Sequence changes in a minibinder for an archaeal RCK domain

The target is an RCK N-terminal domain-containing protein from Archaeoglobi: MRNLIVLVGRDKKDFENFAKDLKLDLRLLDRDTDIPCFLDSLEDFNRIIIVATLGSWQGELMIELALKCKCEVIFYCLTKTKNIHEMIASRIQADEILKIFPNFQGVIISEEMPLEVRMEALRALISSDDEPSKKSDRFHV

The starting design is a 64-residue minibinder: RSLTEEDLDNLFEVLLRYSEENGKKVTVLIFFGGKVFELPFNDDDEDVREVIEELVEYVREKER

Predicted structure:
């Protein structure tokens, strides 16, 4: 399984070592990205993992990608909340997204968790399809 | 391809380990199959096991 990590509105520097260590492709997507061009660039990937901080423009962009992308989309969302009250606010936002896109699948975790732990969690989430013995991604075209 | 039971088990092991090692409550929201699951990991929260069990069974049902 070939996974692409898509960073939405986030600094690439935090993820460069992660992507390098896992030999993953990493792409940035921001508010002014040409979505049709971005979608055309996904032809070699089976699944994209969207890493974003929840917010109005990020949420709208993630939904647009999920609706238009032909490959599987997994959301790995970071919330700024760090306590139960703030996490409830994120839950309410998530419920609103599900009203629009009931096939939404993914994870919301707190940015209070150390970056190393969040990266280990992301690695664990995608590792079941990324077997170490898969040295070639040469599937027939 | 949708998230699988194995994907979630791998994630949960990391989060549980972090919560136990640091003595900290970690709350995660999981979206799957049109539902939201709230998983409040902590040192001794046995209630989270019931939620995990429900989620894993739901994922397994969808994989069939």
């Amino acid at each position: 399984m070939r996974n692409l990590i898509v960073l939405v509105g986030r600094d690439k520097k935090d993820f460069e070592n992660f992507a390098k260590d896992l030999k993953l492709d990493l792409r940035l997507l921001d508010r002014d990205t040409d979505i049709p061009c971005f979608l055309d660039s996904l032809e070699d990937f089976n699944r994209i993992i969207i890493v974003a901080t929840l917010g109005s423009w990020q949420g709208e962009l993630m939904i647009e990608l999920a609706l238009k992308c032909k490959c599987e989309v997994i959301f790995y969302c970071l919330t700024k909340t760090k306590n139960i009250h703030e996490m409830i606010a994120s839950r309410i936002q998530a419920d609103e997204i599900l009203k629009i896109f009931p096939n939404f699948q993914g994870v919301i975790i707190s940015e209070e968790m150390p970056l190393e732990v969040r990266m280990e969690a992301l690695r664990a989430l995608i590792s079941s399809d990324d077997e170490p013995s898969k040295k070639s991604d040469r599937f027939h075209v | 391809r949708s998230l699988t039971e194995e994907d979630l088990d791998n994630l949960f092991e990391v989060l549980l380990r972090y919560s136990e090692e640091n003595g900290k409550k970690v709350t995660v929201l999981i979206f799957f199959g049109g539902k939201v699951f709230e998983l409040p990991f902590n040192d001794d929260d046995e209630d989270v096991r019931e939620v995990i069990e429900e989620l894993v069974e739901y994922v397994r049902e969808k994989e069939r």

All structures and binding effects here are computed predictions, not experimental findings. The binder's first strand pairs with the target strand at Gly106 and Ile108, while its first helix lies along the target from Met113 to Ser128. Binder Arg17 and Glu38 form salt bridges with target Glu120 and Arg91, respectively. This design is the initial lead.

The first variant is L11F+V56L. Binder Leu11 sits in the first helix against target Val107, Ala121 and Leu125, while Val56, in the second helix, has no lasting target contact. Predicted affinity improves over the starting design, and the variant becomes the current lead. Phe11 keeps the same partners and Leu56 stays off the interface. The larger ring may fill this hydrophobic patch better, though the two changes are not tested separately.

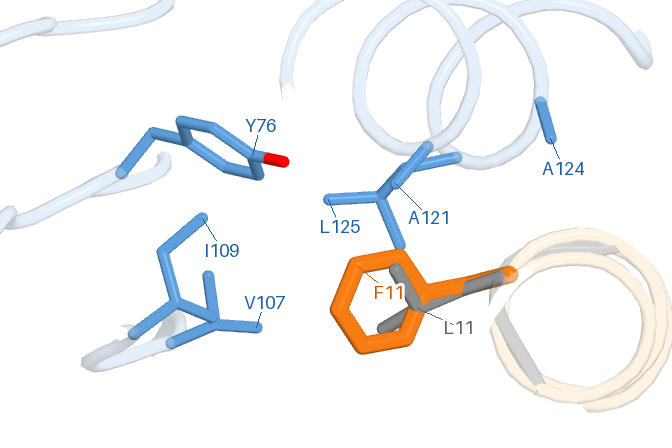
L11F near target Val107, Ala121 and Leu125, with the old side chain gray, the new one orange and target residues blue. Each close-up shows one of several predicted models, with close polar atoms joined by dashes; only those that persist from model to model count as bonds in the text.

L8Q+N10Q alters the first helix, where Leu8 grazes target Leu125 and Asn10 rests on target Ala124. With these changes, the complex is predicted to form far less readily. No reliable pose emerges. Leu8 may help support the binder's fold, but the contacts do not explain so large a loss.

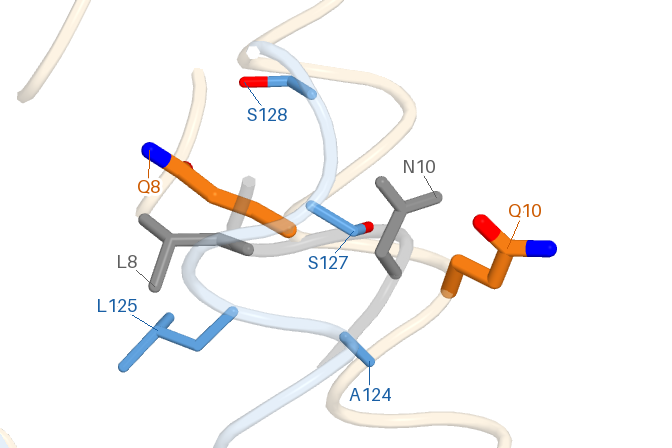
L8Q+N10Q overlaid on the lead's pose, near target Ala124 and Leu125.

In D7Q+V26F+F31Y, helix residue Asp7 touches target Leu125 and hydrogen-bonds to target Ser128. On the first strand, Val26 meets target Met113 and Phe31 covers target Phe104 through Ile108. Predicted binding stays about level, so the lead is unchanged. Gln7 bonds to the target backbone at Leu125 and Ser127, and Phe26 still meets Met113. Tyr31 keeps the backbone bond to target Gly106 but shifts toward Ala94 and Leu98, hydrogen-bonding to Asp95. The new contacts may simply offset those lost.

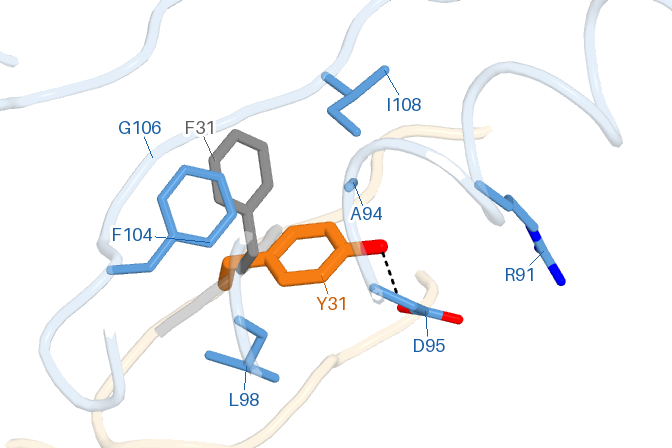
F31Y near target Ala94, Asp95, Leu98 and Gly106.

R1D+F11Y+V36I replaces the terminal Arg1, which forms a salt bridge with target Asp129, along with Phe11 in the hydrophobic patch and Val36, on the second strand against target Arg91. The predicted effect is a large reduction in binding, with no dependable pose. Asp1 could repel Asp129, and Tyr11 could bury a hydroxyl among nonpolar side chains.

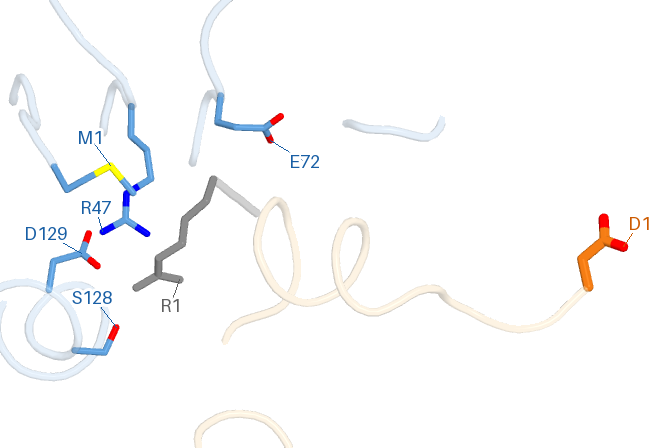
R1D overlaid on the lead's pose, near target Arg47, Glu72 and Asp129.

T27F+G34K changes Thr27, a strand residue touching target Met87, and Gly34, a loop residue whose backbone bonds to that of target Pro102. The computed verdict is greatly reduced binding, and the binder finds no convincing placement. Glycine allows turn geometries that lysine adopts poorly, so the loop may be strained. Position 27 may also need its threonine.

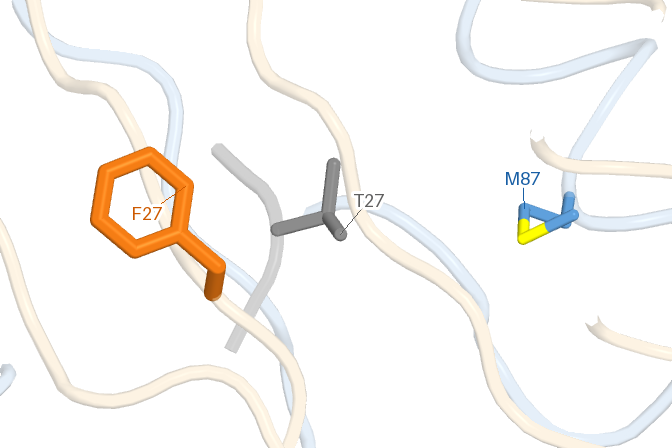
T27F beside target Met87.

F11S+K35D replaces the ring lying against target Val107, Ala121 and Leu125, together with second-strand Lys35, which brushes target Leu98. The variant is predicted to perform far worse than the current lead. Its pose is uncertain. Small, polar serine probably leaves the patch unfilled, although the charge reversal at 35 may contribute.

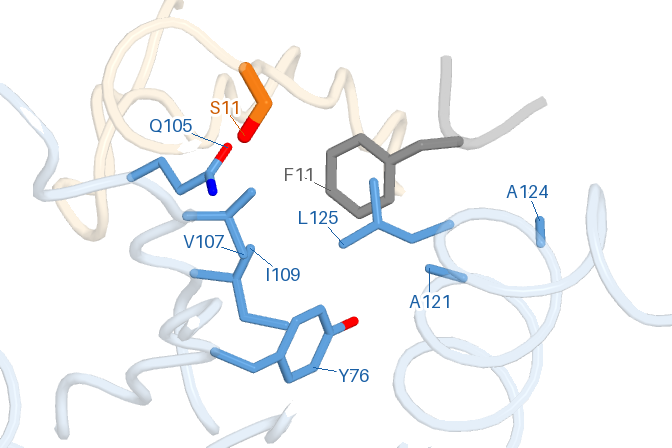
F11S overlaid on the lead's pose, near target Val107, Ala121 and Leu125.

R1K+L3E alters the N-terminal loop, where Arg1 pairs with target Asp129 and Leu3 nestles against target Ile74, Gln105 and Leu125. Predicted affinity declines steeply, and no reliable complex forms. Lysine preserves the positive charge, so the likelier cause is a glutamate placed in largely hydrophobic surroundings.

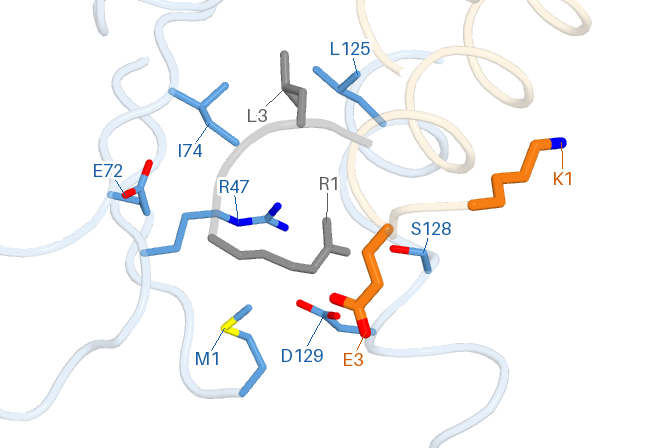
R1K+L3E overlaid on the lead's pose, near target Ile74, Leu125 and Asp129.

V14M+L15V+Y18G falls within the first helix. Val14 touches target Glu120 and Ala121, Leu15 touches target Met113, and Tyr18 covers target Met113, Pro114 and Val117. The complex is expected to form much less readily, and its arrangement is unresolved. Glycine removes a broad aromatic surface and, like valine, is less suited to a helix, so both packing and fold could suffer.

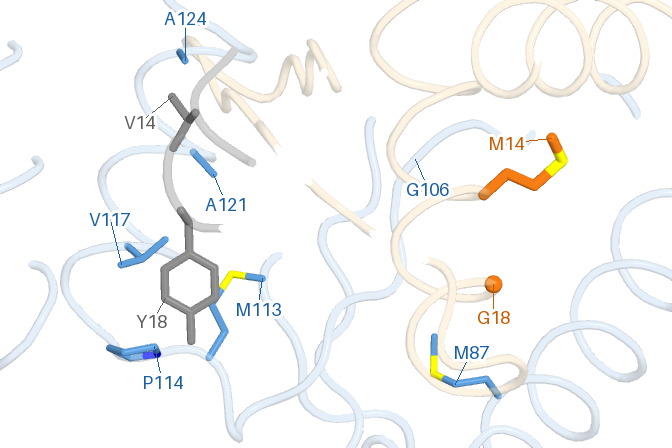
V14M+Y18G overlaid on the lead's pose, near target Met113, Val117 and Ala121.

L3Q+R17V changes Leu3, between target Ile74 and Leu125, and helix residue Arg17, the partner of target Glu120. Modelled binding drops sharply, with no trustworthy pose. A polar residue at 3 again accompanies a loss, but valine also cannot form the salt bridge, and either could be responsible.

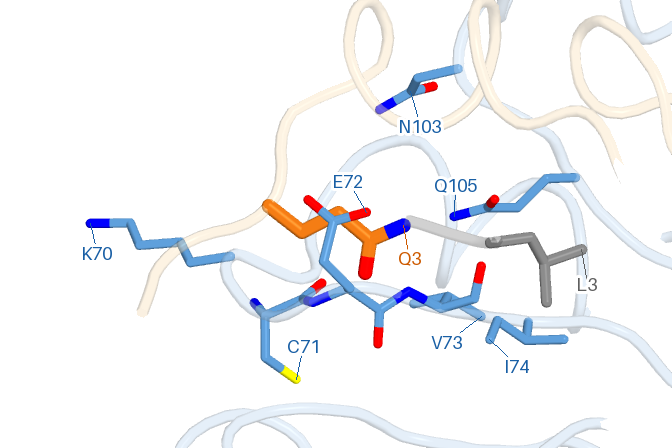
L3Q overlaid on the lead's pose, near target Ile74 and Gln105.

D7Q+L15M+F31P involves Asp7 beside target Leu125 and Ser128, Leu15 on target Met113, and Phe31 along the target strand at Gly106. The predicted effect is improved binding, and all three changes pass into the current lead. Gln7 hydrogen-bonds to target Asp129 and the Leu125 backbone, while Met15 stays on Met113. Pro31 keeps the backbone bond to Gly106, presumably through its carbonyl, since proline has no amide hydrogen.

Elsewhere, binder Leu3, Phe11 and Phe12 gain contacts with target Gly106, Ile109 and Phe139, respectively. The Gly34 bond, the Val26 packing and the Arg1 bond to target Ser128 are lost. The binder may be seating itself better overall. D7Q also appeared in the variant that stayed level, so no single change can be credited.

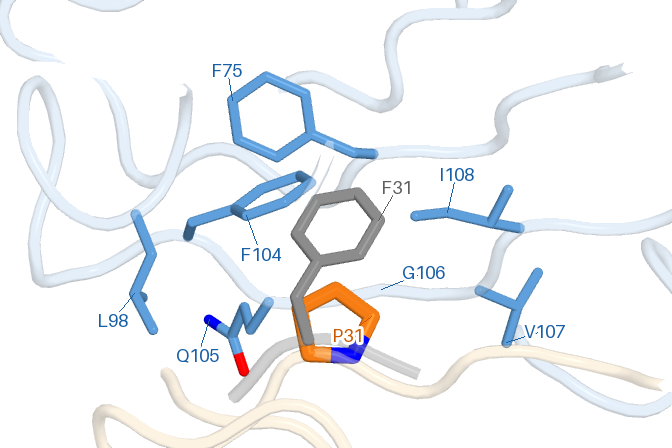
F31P near target Phe104, Gln105, Gly106 and Ile108.

Q7L+F11Y+V14F alters the helix face, where Gln7 bonds to the target's Leu125 backbone, Phe11 occupies the hydrophobic patch, and Val14 meets target Glu120 and Ala121. The computed verdict is much weaker binding, without a settled pose. Leucine cannot make side-chain hydrogen bonds, and Phe14 may crowd the target helix. Tyr11 accompanies a large loss again, consistent with a poorly tolerated hydroxyl.

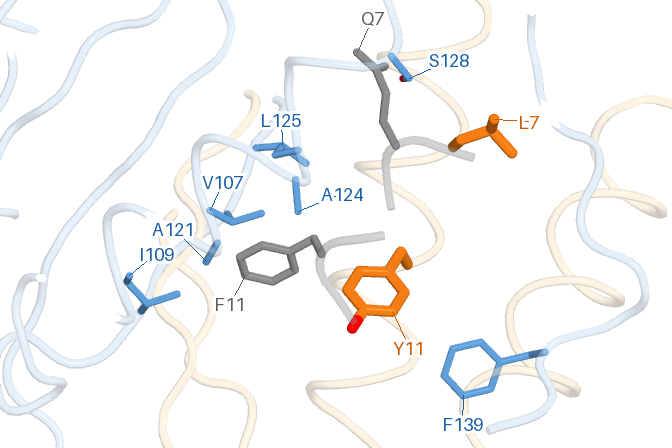
Q7L+F11Y overlaid on the lead's pose, near target Val107, Ala121 and Leu125.

In L29Y+I30V+D47K, strand residue Leu29 touches target Ser90, Arg91 and Ile108, and Ile30 touches target Val107. Binder Asp47, in the second helix, lies off the interface. The variant is predicted to outperform the current lead and replaces it. Tyr29 retains the backbone pairing with Ile108 and the contact with Arg91, adding a hydrogen bond to the target's Met87 backbone. Val30 only skims the target strand, Lys47 stays clear of the target, and binder Phe12 and Leu16 leave target Phe139. The added hydrogen bond is a plausible, though not isolated, source of the gain.

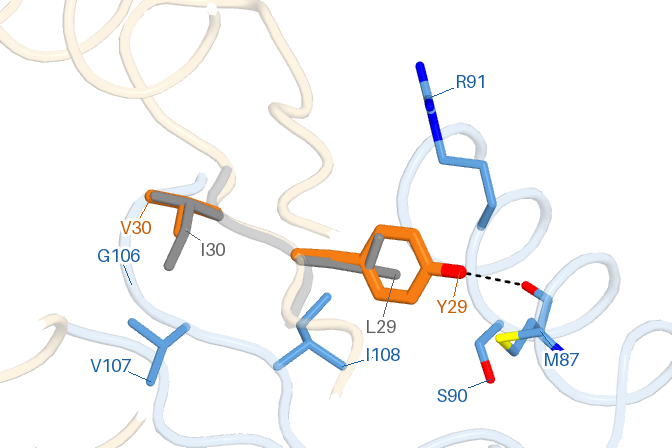
L29Y+I30V near target Met87, Arg91, Val107 and Ile108.

V14N+P31N replaces Val14, against target Glu120 and Ala121, and Pro31, against the target strand around Gly106. Predicted affinity falls far below the current lead, and the pose is uncertain. Both sites exchange nonpolar packing for a small amide, which may be costly to bury without a bonding partner.

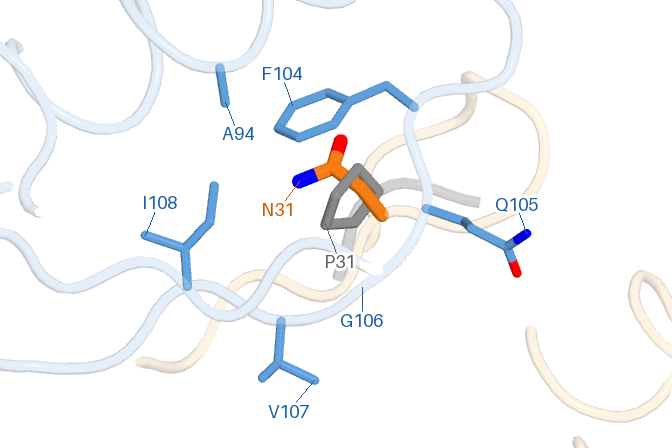
P31N overlaid on the lead's pose, near target Phe104, Gly106 and Ile108.

T4S+T27V+V48A changes Thr27, now only lightly touching target Met87 and Ile108, plus loop residue Thr4 and second-helix Val48, neither in sustained contact with the target. The complex is predicted to form far less readily, with no reliable pose. The contacts do not explain this, though Ala48 might loosen the binder's core.

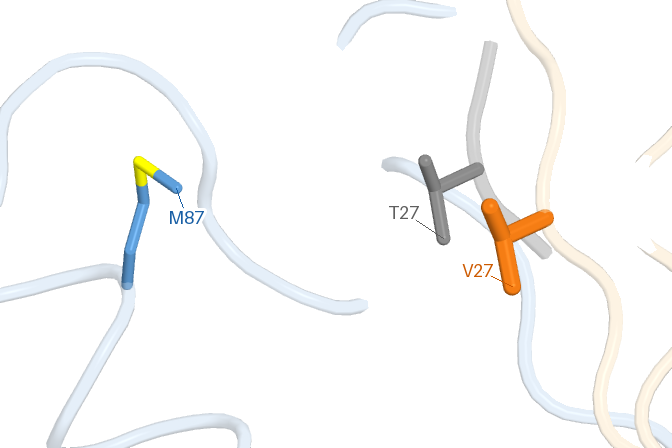
T27V beside target Met87.

D9R+T27V pairs the same strand change with one at Asp9, a first-helix residue with no regular target partner. Computed binding drops a long way. Arg9 grazes target His140 and Val27 brushes target Ile108. Binder Pro31 gains target Leu98, but Leu3 leaves target Ile74, and Tyr29 loses both its Met87 bond and its Arg91 contact. Every replacement of Thr27 has accompanied a large loss, suggesting it helps position the strand, although it is never changed alone.

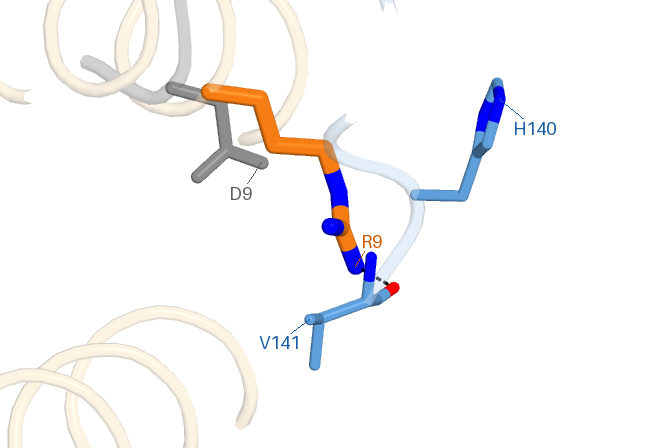
D9R near target His140 and Val141.

F11L+V26L+V30L changes Phe11, against target Val107, Ile109, Ala121 and Leu125, and strand residues Val26 and Val30, which skim target Met113 and Val107, respectively. The predicted effect is a large reduction in binding, with no clear pose. Leu11 was compatible with the starting pose, so the reversion may not be the whole cause. Leucine also favors strands less than valine does.

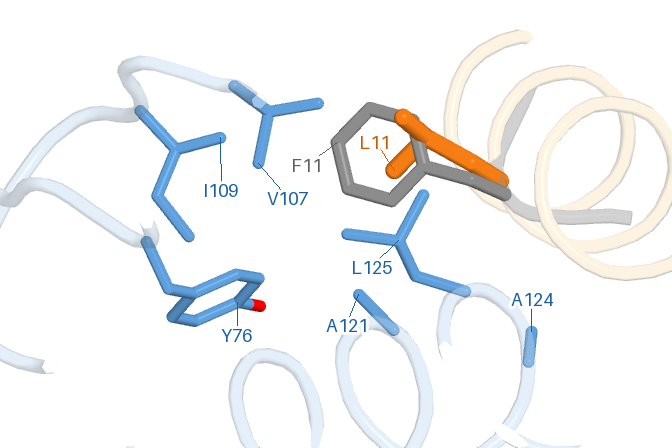
F11L overlaid on the lead's pose, near target Val107, Ile109, Ala121 and Leu125.

The best design overall carries D7Q+L11F+L15M+L29Y+I30V+F31P+D47K+V56L. It has a confidently modelled interface and is predicted to bind far better than the start: RSLTEEQLDNFFEVMLRYSEENGKKVTVYVPFGGKVFELPFNDDDEKVREVIEELLEYVREKER

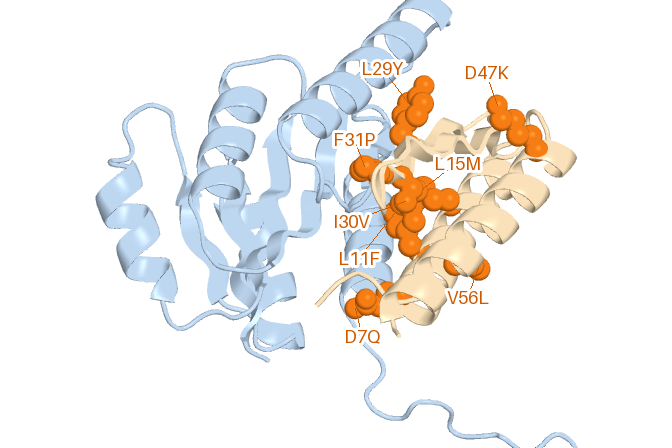
The final complex, with the target pale blue, the binder pale orange and side chains that differ from the start as orange spheres.

For this target, the predictions favor a strand that pairs with Gly106 and Ile108, beside a helix that covers the adjoining hydrophobic surface. On the binder's helix, they favor phenylalanine at 11 against target Val107, Ile109, Ala121 and Leu125, a compact valine at 14, and Met15 and Tyr18 over target Met113. Leu3 covers target Ile74 and Leu125. On the strand, they favor Thr27, a tyrosine at 29 reaching the target's Met87 backbone, and proline at 31, where aromatic rings also fit. Polar contacts complete the interface: binder Gln7 with the target's Leu125 backbone, Arg17 with target Glu120, and Glu38 with target Arg91.

The predictions disfavor polar side chains at binder positions 3 and 11, including tyrosine at 11, as well as asparagine at 14 and 31 and replacement of Val14, Arg17, Tyr18, Thr27 or Gly34. Every variant combines changes, so these preferences remain inferences.